# Shaping a minibinder against a YbgC/FadM thioesterase

A phenylalanine sits at the end of an exposed strand on our target, a YbgC/FadM family acyl-CoA thioesterase from Hyphomicrobiales. The starting design, a 90-residue minibinder, paired its third strand with that edge and laid a helix alongside.

Target sequence: MPRQTTKLSNRLIENGHEMEVRVYYEDTDFSGVVYHSNYLKYMERSRTEWLRHLEIFHTDLEKDDSAFAIHRMSLKFGPPAKIDDLLTVRTVLQKLTGARSFLRQEVWRKEGDGSETLLCGADVEVAFINHGGGAKRFPDDLRAKLGG

Starting binder: DDDDEEEEEEIDVDIDIYEEDGELRIKITAFKYKTKSYKNKDNGEVYQYGSYKSAEVNIILPLTKDSEKEAKKIIEEAIEYLFEELEKEN

Predicted starting complex, target first:
């Protein structure tokens, strides 16, 4: 089968979101290996796209004295992503409290035989806050959108 | 109508790096705290109060010949990331 340009997915899944990311040279060192810091960027884009699919927009939250802020993020890296890899960033809601969201985010590479390899797994704790930095309870409509 | 309020802001970073079970482990915690001072124009008394916030990134990498170089870079980027997160909290 000839190689073709891949249309990158970006979609809701059960209790979460997934999107595809193509690795470009801008993401890599000279050997074509992705810098670990770029995984943080892929994961943030995925969280933003998930919210956008739910019709939750950062600029609207800002107008309501609200923001999502990372409180804690724990990342475990496995085999490296490399130039031209097709990655899937998969985000799943683990737990939602009154003011915190706990996510599992994973970066997978699709292999030539159809299997997937886990390249990075992260546990992410997101706080919902006011601009003063204090914890803010999710409004009922927002909580419903997030899966509560 | 008293506008002698003064605000001081400090940001600290704590980094813990160690090896365990063939892995390099890096814990980066950023702390932001503010101290406000208010001077009452009528009696000259100064009052102070403060707040404190933190955010944390934990990174686990396999140990390789490039681990020091990669740790240096990811630490720098994680610190910038954490500063941006703390700015959301005022």
């Amino acid at each position: 089968m000839p190689r073709q340009t891949t249309k990158l997915s970006n979609r809701l899944i059960e209790n979460g979101h997934e999107m595809e990311v193509r690795v470009y040279y801008e993401d890599t060192d000279f050997s074509g290996v992705v810098y670990h810091s770029n995984y943080l960027k892929y994961m943030e884009r995925s969280r933003t796209e998930w919210l956008r699919h739910l019709e939750i927009f950062h600029t609207d939250l800002e107008k309501d004295d609200s923001a999502f802020a990372i409180h804690r993020m724990s990342l475990k890296f496995g085999p490296p992503a490399k130039i031209d890899d097709l990655l899937t960033v998969r985000t799943v809601l683990q737990k939602l409290t009154g003011a915190r969201s706990f996510l599992r985010q994973e970066v997978w590479r699709k292999e030539g035989d159809g299997s997937e390899t886990l390249l990075c797994g992260a546990d992410v704790e997101v706080a919902f806050i006011n601009h003063g930095g204090g914890a803010k309870r999710f409004p009922d409509d927002l909580r419903a959108k997030l899966g509560g | 109508d008293d506008d002698d309020e003064e605000e001081e802001e400090e940001i600290d970073v704590d980094i813990d790096i160690y090896e365990e079970d063939g892995e390099l482990r890096i814990k980066i915690t950023a702390f932001k705290y503010k101290t406000k001072s208010y001077k009452n124009k009528d009696n000259g008394e100064v009052y102070q109060y403060g707040s404190y916030k933190s955010a944390e990134v934990n990174i686990i990498l396999p140990l390789t010949k490039d681990s020091e170089k990669e740790a240096k870079k990811i630490i720098e980027e994680a610190i910038e990331y954490l500063f941006e997160e703390l700015e959301k909290e005022n």

A script chose the changes, and each step was compared with the parent sequence, the best design up to that point. All structures and binding effects here are computed estimates that would need confirming by experiment.

## 1. E23→F

E23, on the binder's second strand, formed a salt bridge with the target's K76. With E23→F, predicted binding was far worse than the parent's, and the change was dropped. The binder could no longer be placed reliably. Phenylalanine cannot pair with a lysine's charge, which may explain the loss.

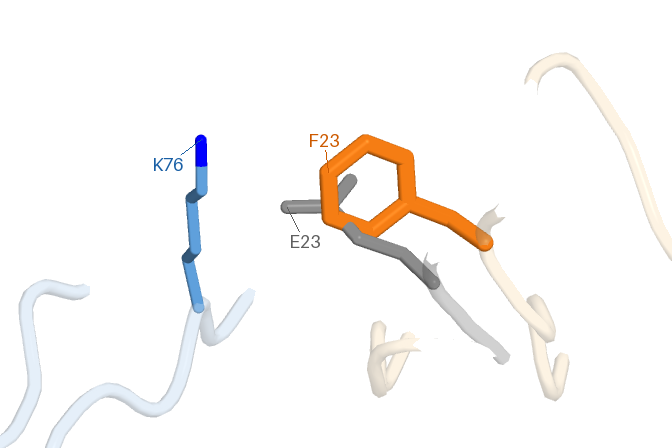
E23→F, laid onto the earlier pose near target K76, with the old side chain gray, the new one orange and target residues blue. Throughout, dashed lines are the polar contacts of just the one model drawn; a bond that most other predictions lack is treated as absent in the text.

## 2. K53→H and E89→M

The binder's K53, on the third strand, rested against target G133, while E89, just past the helix, touched target I129 and G133. The modelled hold tightened, and both changes were kept.

H53 added hydrogen bonds to the backbone of target G132 and G133, and M89 retained the glutamate's contacts. Glycines leave their backbone accessible, and methionine suits an oily neighbour like isoleucine, so either change could have helped.

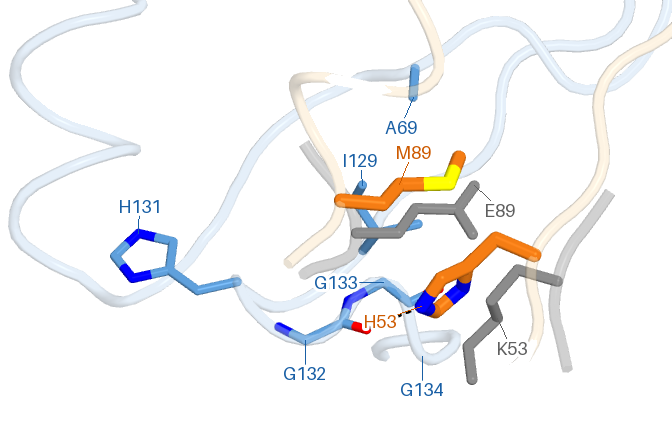
K53→H and E89→M, with target I129 and the loop from H131 to G134.

## 3. E56→Q, I60→T and E85→D

Binder E56 and I60 both paired backbones with the target strand; E56 also salt-bridged to target R72, and I60 leaned on K76. In the helix, E85 hydrogen-bonded to target I70's backbone, close to the like-charged E44. The interaction was predicted to be disfavoured, so the parent stayed.

Strand pairing survived and D85 still reached I70, but Q56 offered R72 only a neutral hydrogen bond. The lost charge pair is a plausible cause, though it was not tested alone.

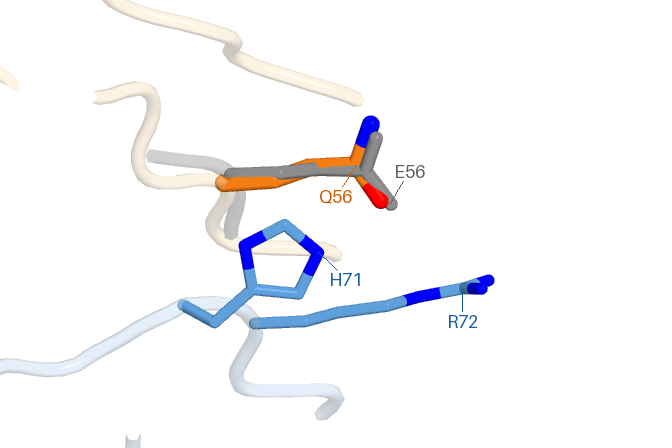
E56→Q beside target H71 and R72.

## 4. V57→I

V57, on the binder's pairing strand, only grazed target M73 and L75. The change increased predicted affinity and was carried forward. I57 also brushed target L40. These contacts remained light, but the extra carbon probably filled the hydrophobic space better while keeping the branched shape that strands favor.

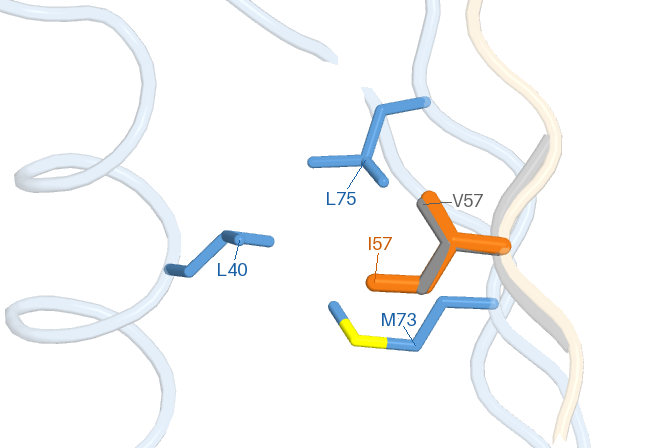
V57→I among target L40, M73 and L75.

## 5. E7→V, L61→M and E77→D

Binder E7, on the first strand, had no lasting target contact. L61 lay against target H36 and F77, and the helix residue E77 hydrogen-bonded to target S37. Computed affinity came out higher, and all three changes joined the parent sequence.

V7 stayed out of contact, M61 kept the same partners, and D77 still bonded to S37, though no longer to its backbone. Elsewhere, binder S54 gained a backbone hydrogen bond to target H71, and binder I74 met S37. The binder may have settled more snugly, but no single change can take the credit.

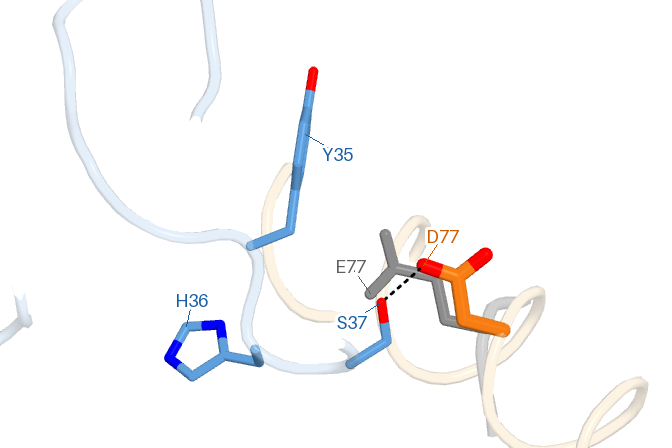
E77→D next to target Y35, H36 and S37.

## 6. E56→K, D77→N and E85→D

In the parent, E56 paired with target R72, D77 bonded to target S37, and E85 to target I70. Against that reference, the variant's predicted binding was far worse, and it was discarded.

N77 and D85 preserved those hydrogen bonds, but K56 put a positive charge beside R72. Turning attraction into repulsion probably hurt, and would fit the milder loss with glutamine in step 3. Both variants also carried D85, however, so its share is unknown.

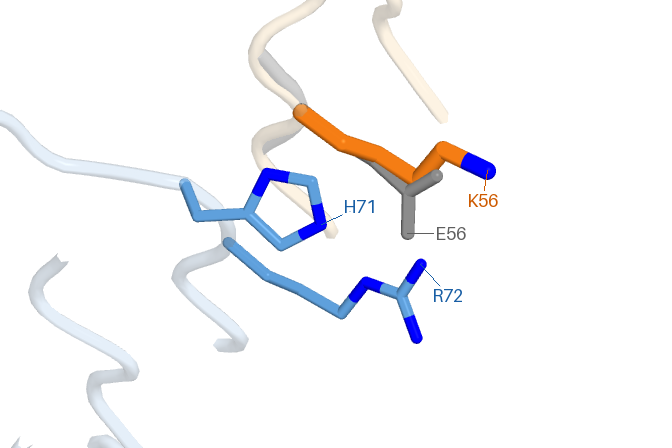
E56→K beside target H71 and R72.

## 7. I74→R

I74, on the binder's helix, nestled against target H36 and S37. With arginine there, the modelled grip loosened, and isoleucine stayed.

R74 hydrogen-bonded to H36 and reached target F77, but binder M61 lost touch with both, and binder E70 came away from H36. The long, charged side chain seems to have disrupted its neighbours, at a cost the new bond did not repay.

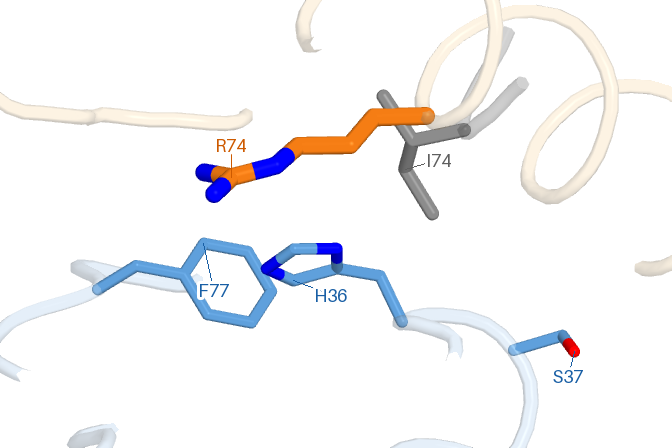
I74→R with target H36, S37 and F77.

## 8. I57→S and E70→N

Binder I57 lightly touched target L40, M73 and L75, while E70, on the helix, rested on target H36. Binding was predicted to be strongly disfavoured, and neither change was kept.

S57 merely skimmed M73, N70 made no lasting contact, and binder M61 lost target H36 and F77. A small polar serine probably left the hydrophobic space underfilled, although the change at 70 may have contributed.

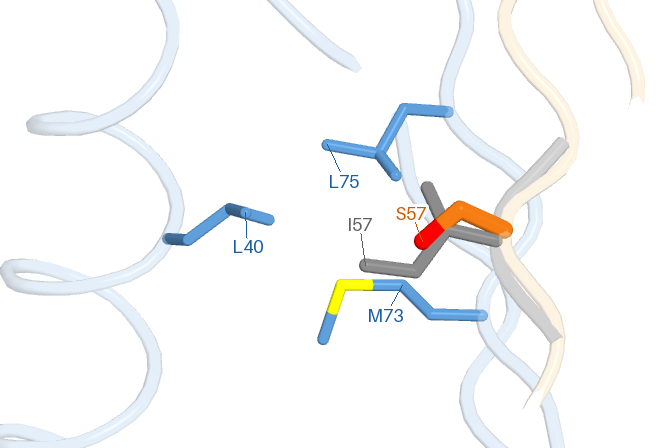
I57→S near target L40, M73 and L75.

## 9. H53→F, I60→P and M61→K

All three sat on the binder's pairing strand: H53 bonded to the target's glycine loop, I60 to the backbone of target L75 and F77, and M61 lay against H36 and F77. Together the changes sharply decreased predicted affinity and were dropped.

No dependable complex emerged. Each is a suspect, since phenylalanine lacks histidine's hydrogen-bonding groups, proline lacks the backbone NH used in strand pairing, and lysine brings charge to an aromatic patch.

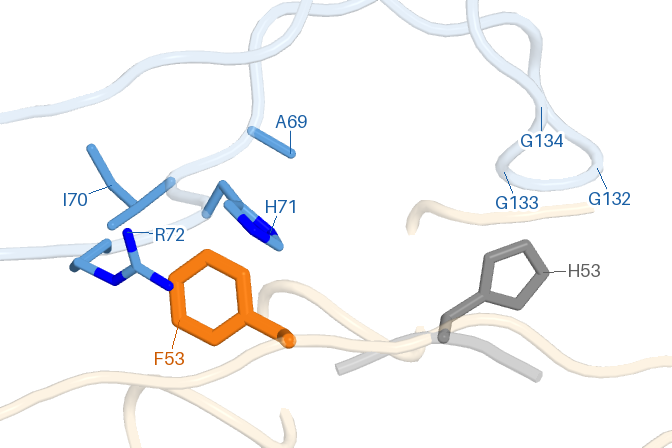
H53→F, laid onto the earlier pose, with target A69 to R72 and G132 to G134.

## 10. E23→A, Y81→L and E85→R

Binder E23 paired with target K76. On the helix, Y81 covered target L40 and M73 and hydrogen-bonded to R47, while E85 bonded to target I70 near E44. Expected affinity was far lower, leaving the parent in place.

The binder's position was too uncertain to read contacts from. Alanine cannot form the salt bridge, echoing step 1, and leucine cannot replace tyrosine's hydrogen bond. Arginine might have complemented E44, but any benefit was hidden in this combination.

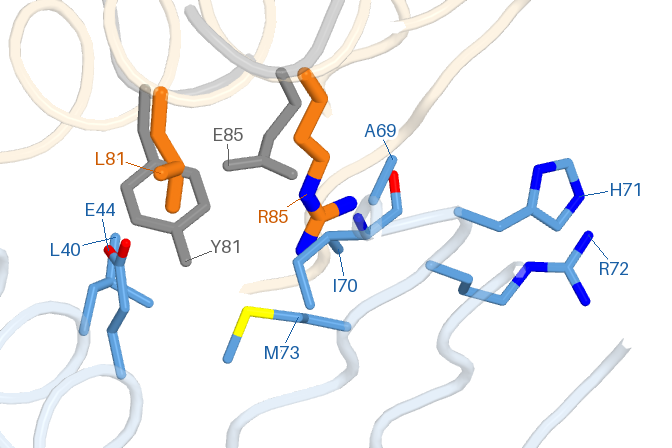
Y81→L and E85→R, laid onto the earlier pose, with target L40, E44 and A69 to M73.

## 11. K88→V

K88, late in the binder's helix, hydrogen-bonded to the backbone of target F68 and touched A69. Compared with the parent, K88→V was worse in the prediction and was not retained. Valine traded both contacts for one with target I129, suggesting that lysine's reach and polar tip mattered more here than a small oily contact.

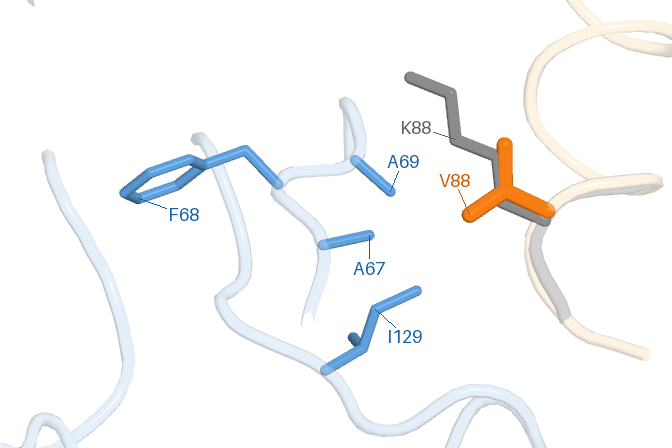
K88→V with target A67, F68, A69 and I129.

## 12. E56→P and P62→F

Binder E56 paired with the backbone of target H71 and M73 and salt-bridged to R72; P62, further along the strand, touched target F77. The computed hold became far looser, and both changes were discarded.

The binder shifted. F62 now paired with target L75 and F77, taking over from I60, which slid to target M73. P56 hardly met H71, and binder H53 lost the glycine loop. Proline probably interrupted the pairing, while removing the other proline may have allowed the strand to slip.

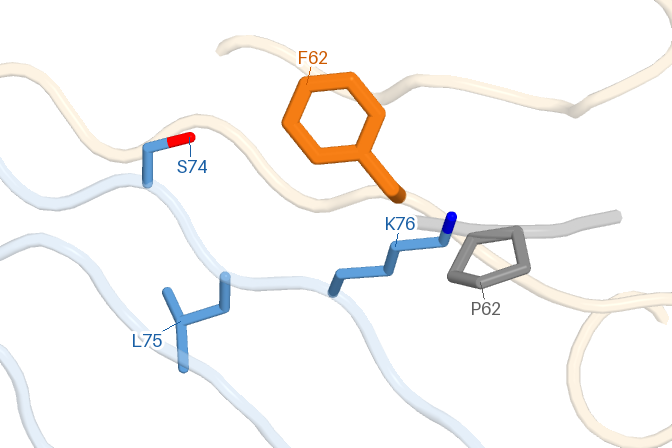
P62→F beside target S74, L75 and K76, with the old binder laid onto the new pose.

## 13. I59→W, E70→L and I74→Q

The binder's strand residue I59 touched target F77. From the helix, E70 met target H36, and I74 met H36 and S37. This variant was heavily disfavoured in the modelling, so the parent stood.

W59 spread across target S37, L75 and F77, but L70 lost its contact and Q74 kept only H36. Tryptophan may have been too bulky, or glutamine too polar, for this corner.

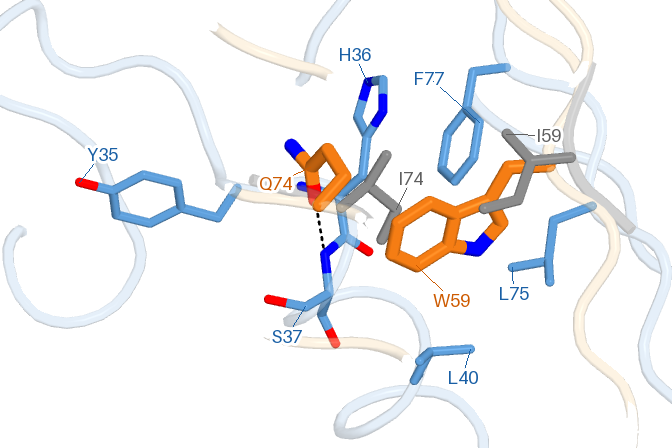
I59→W and I74→Q, with target Y35, H36, S37, L40, L75 and F77.

## 14. I57→Y and I59→V

On the binder's strand, I57 brushed target L40, M73 and L75, and I59 leaned on target F77. The pair greatly decreased predicted affinity and was left behind.

Y57 pressed more firmly on L40 and L75, and V59 still reached F77, yet binder M61 and E70 lost their target contacts. The ring may have wedged the surfaces apart, though the smaller valine could share the blame.

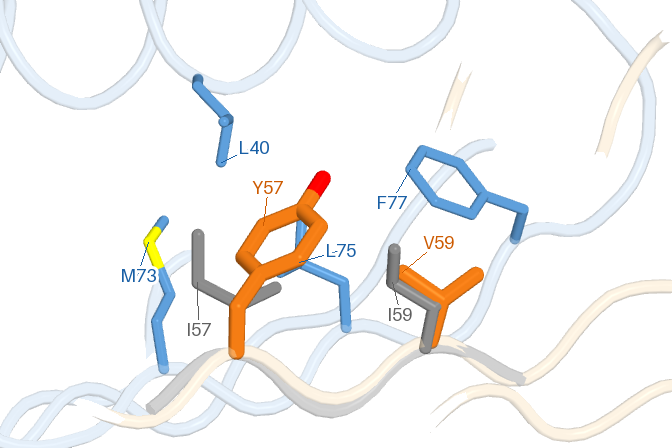
I57→Y and I59→V, with target L40, M73, L75 and F77.

## 15. D3→Y

D3, in a loop at the binder's N-terminus, made no lasting target contact. Predicted affinity was essentially unchanged, and the parent was retained. Tyrosine found no partner either, presumably being too far from the interface.

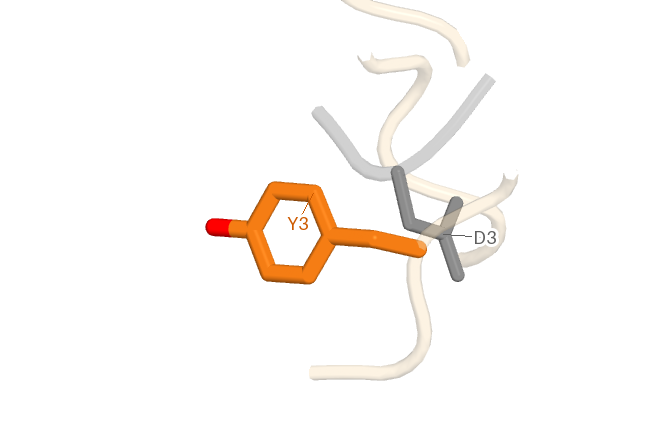
D3→Y, with no target residue close enough to draw.

## 16. D42→K

D42 sat in another binder loop, without a steady target contact. The variant and parent were about equivalent in predicted binding, so aspartate stayed. K42 made no steady contact either, which probably explains why reversing the charge mattered so little.

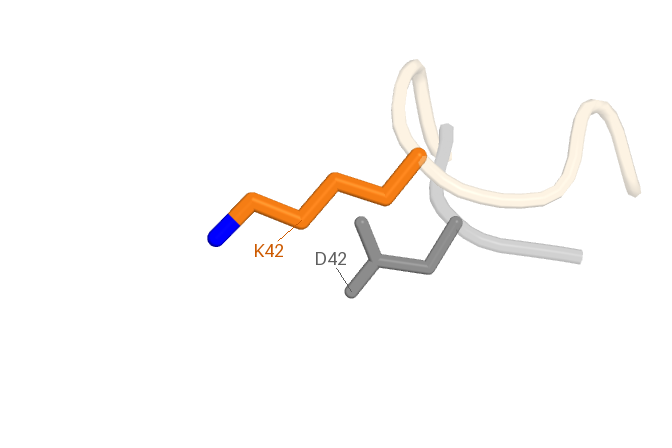
D42→K, with no target residue near enough to show.

## What this target wants

The best design came from step 5 and carried E7→V, K53→H, V57→I, L61→M, E77→D and E89→M. Its predicted binding was far better than the starting design's, with a confidently modelled interface.

Final binder: DDDDEEVEEEIDVDIDIYEEDGELRIKITAFKYKTKSYKNKDNGEVYQYGSYHSAEINIIMPLTKDSEKEAKKIIEDAIEYLFEELEKMN

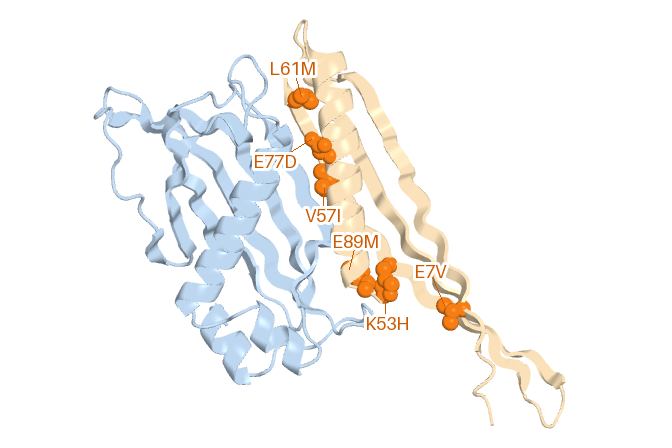
The final complex, with the target pale blue, the binder pale orange and side chains that differ from the start as orange spheres.

The predictions favored an unbroken binder strand, with positions 56, 58 and 60 pairing along the target's backbone from H71 to F77. Glutamates at binder 23 and 56 complemented target K76 and R72.

Medium-sized hydrophobic side chains suited the surface beside that strand: isoleucine at binder 57 near target L40, M73 and L75, and isoleucines at 59 and 74 with methionine at 61 around target H36 and F77.

Polar contacts came from binder H53 to the glycine loop, D77 to target S37, Y81 to target R47, and E85 and K88 to the target backbone, with binder M89 resting on target I129. Of these residues, only K88 was tested alone.

The predictions argued against removing the salt bridges, placing positive charge at binder 56 or 74, putting proline within the paired stretch, and making 57 tiny or bulky, although much of that evidence came from combined changes. New contacts were a poor bargain when they displaced existing ones.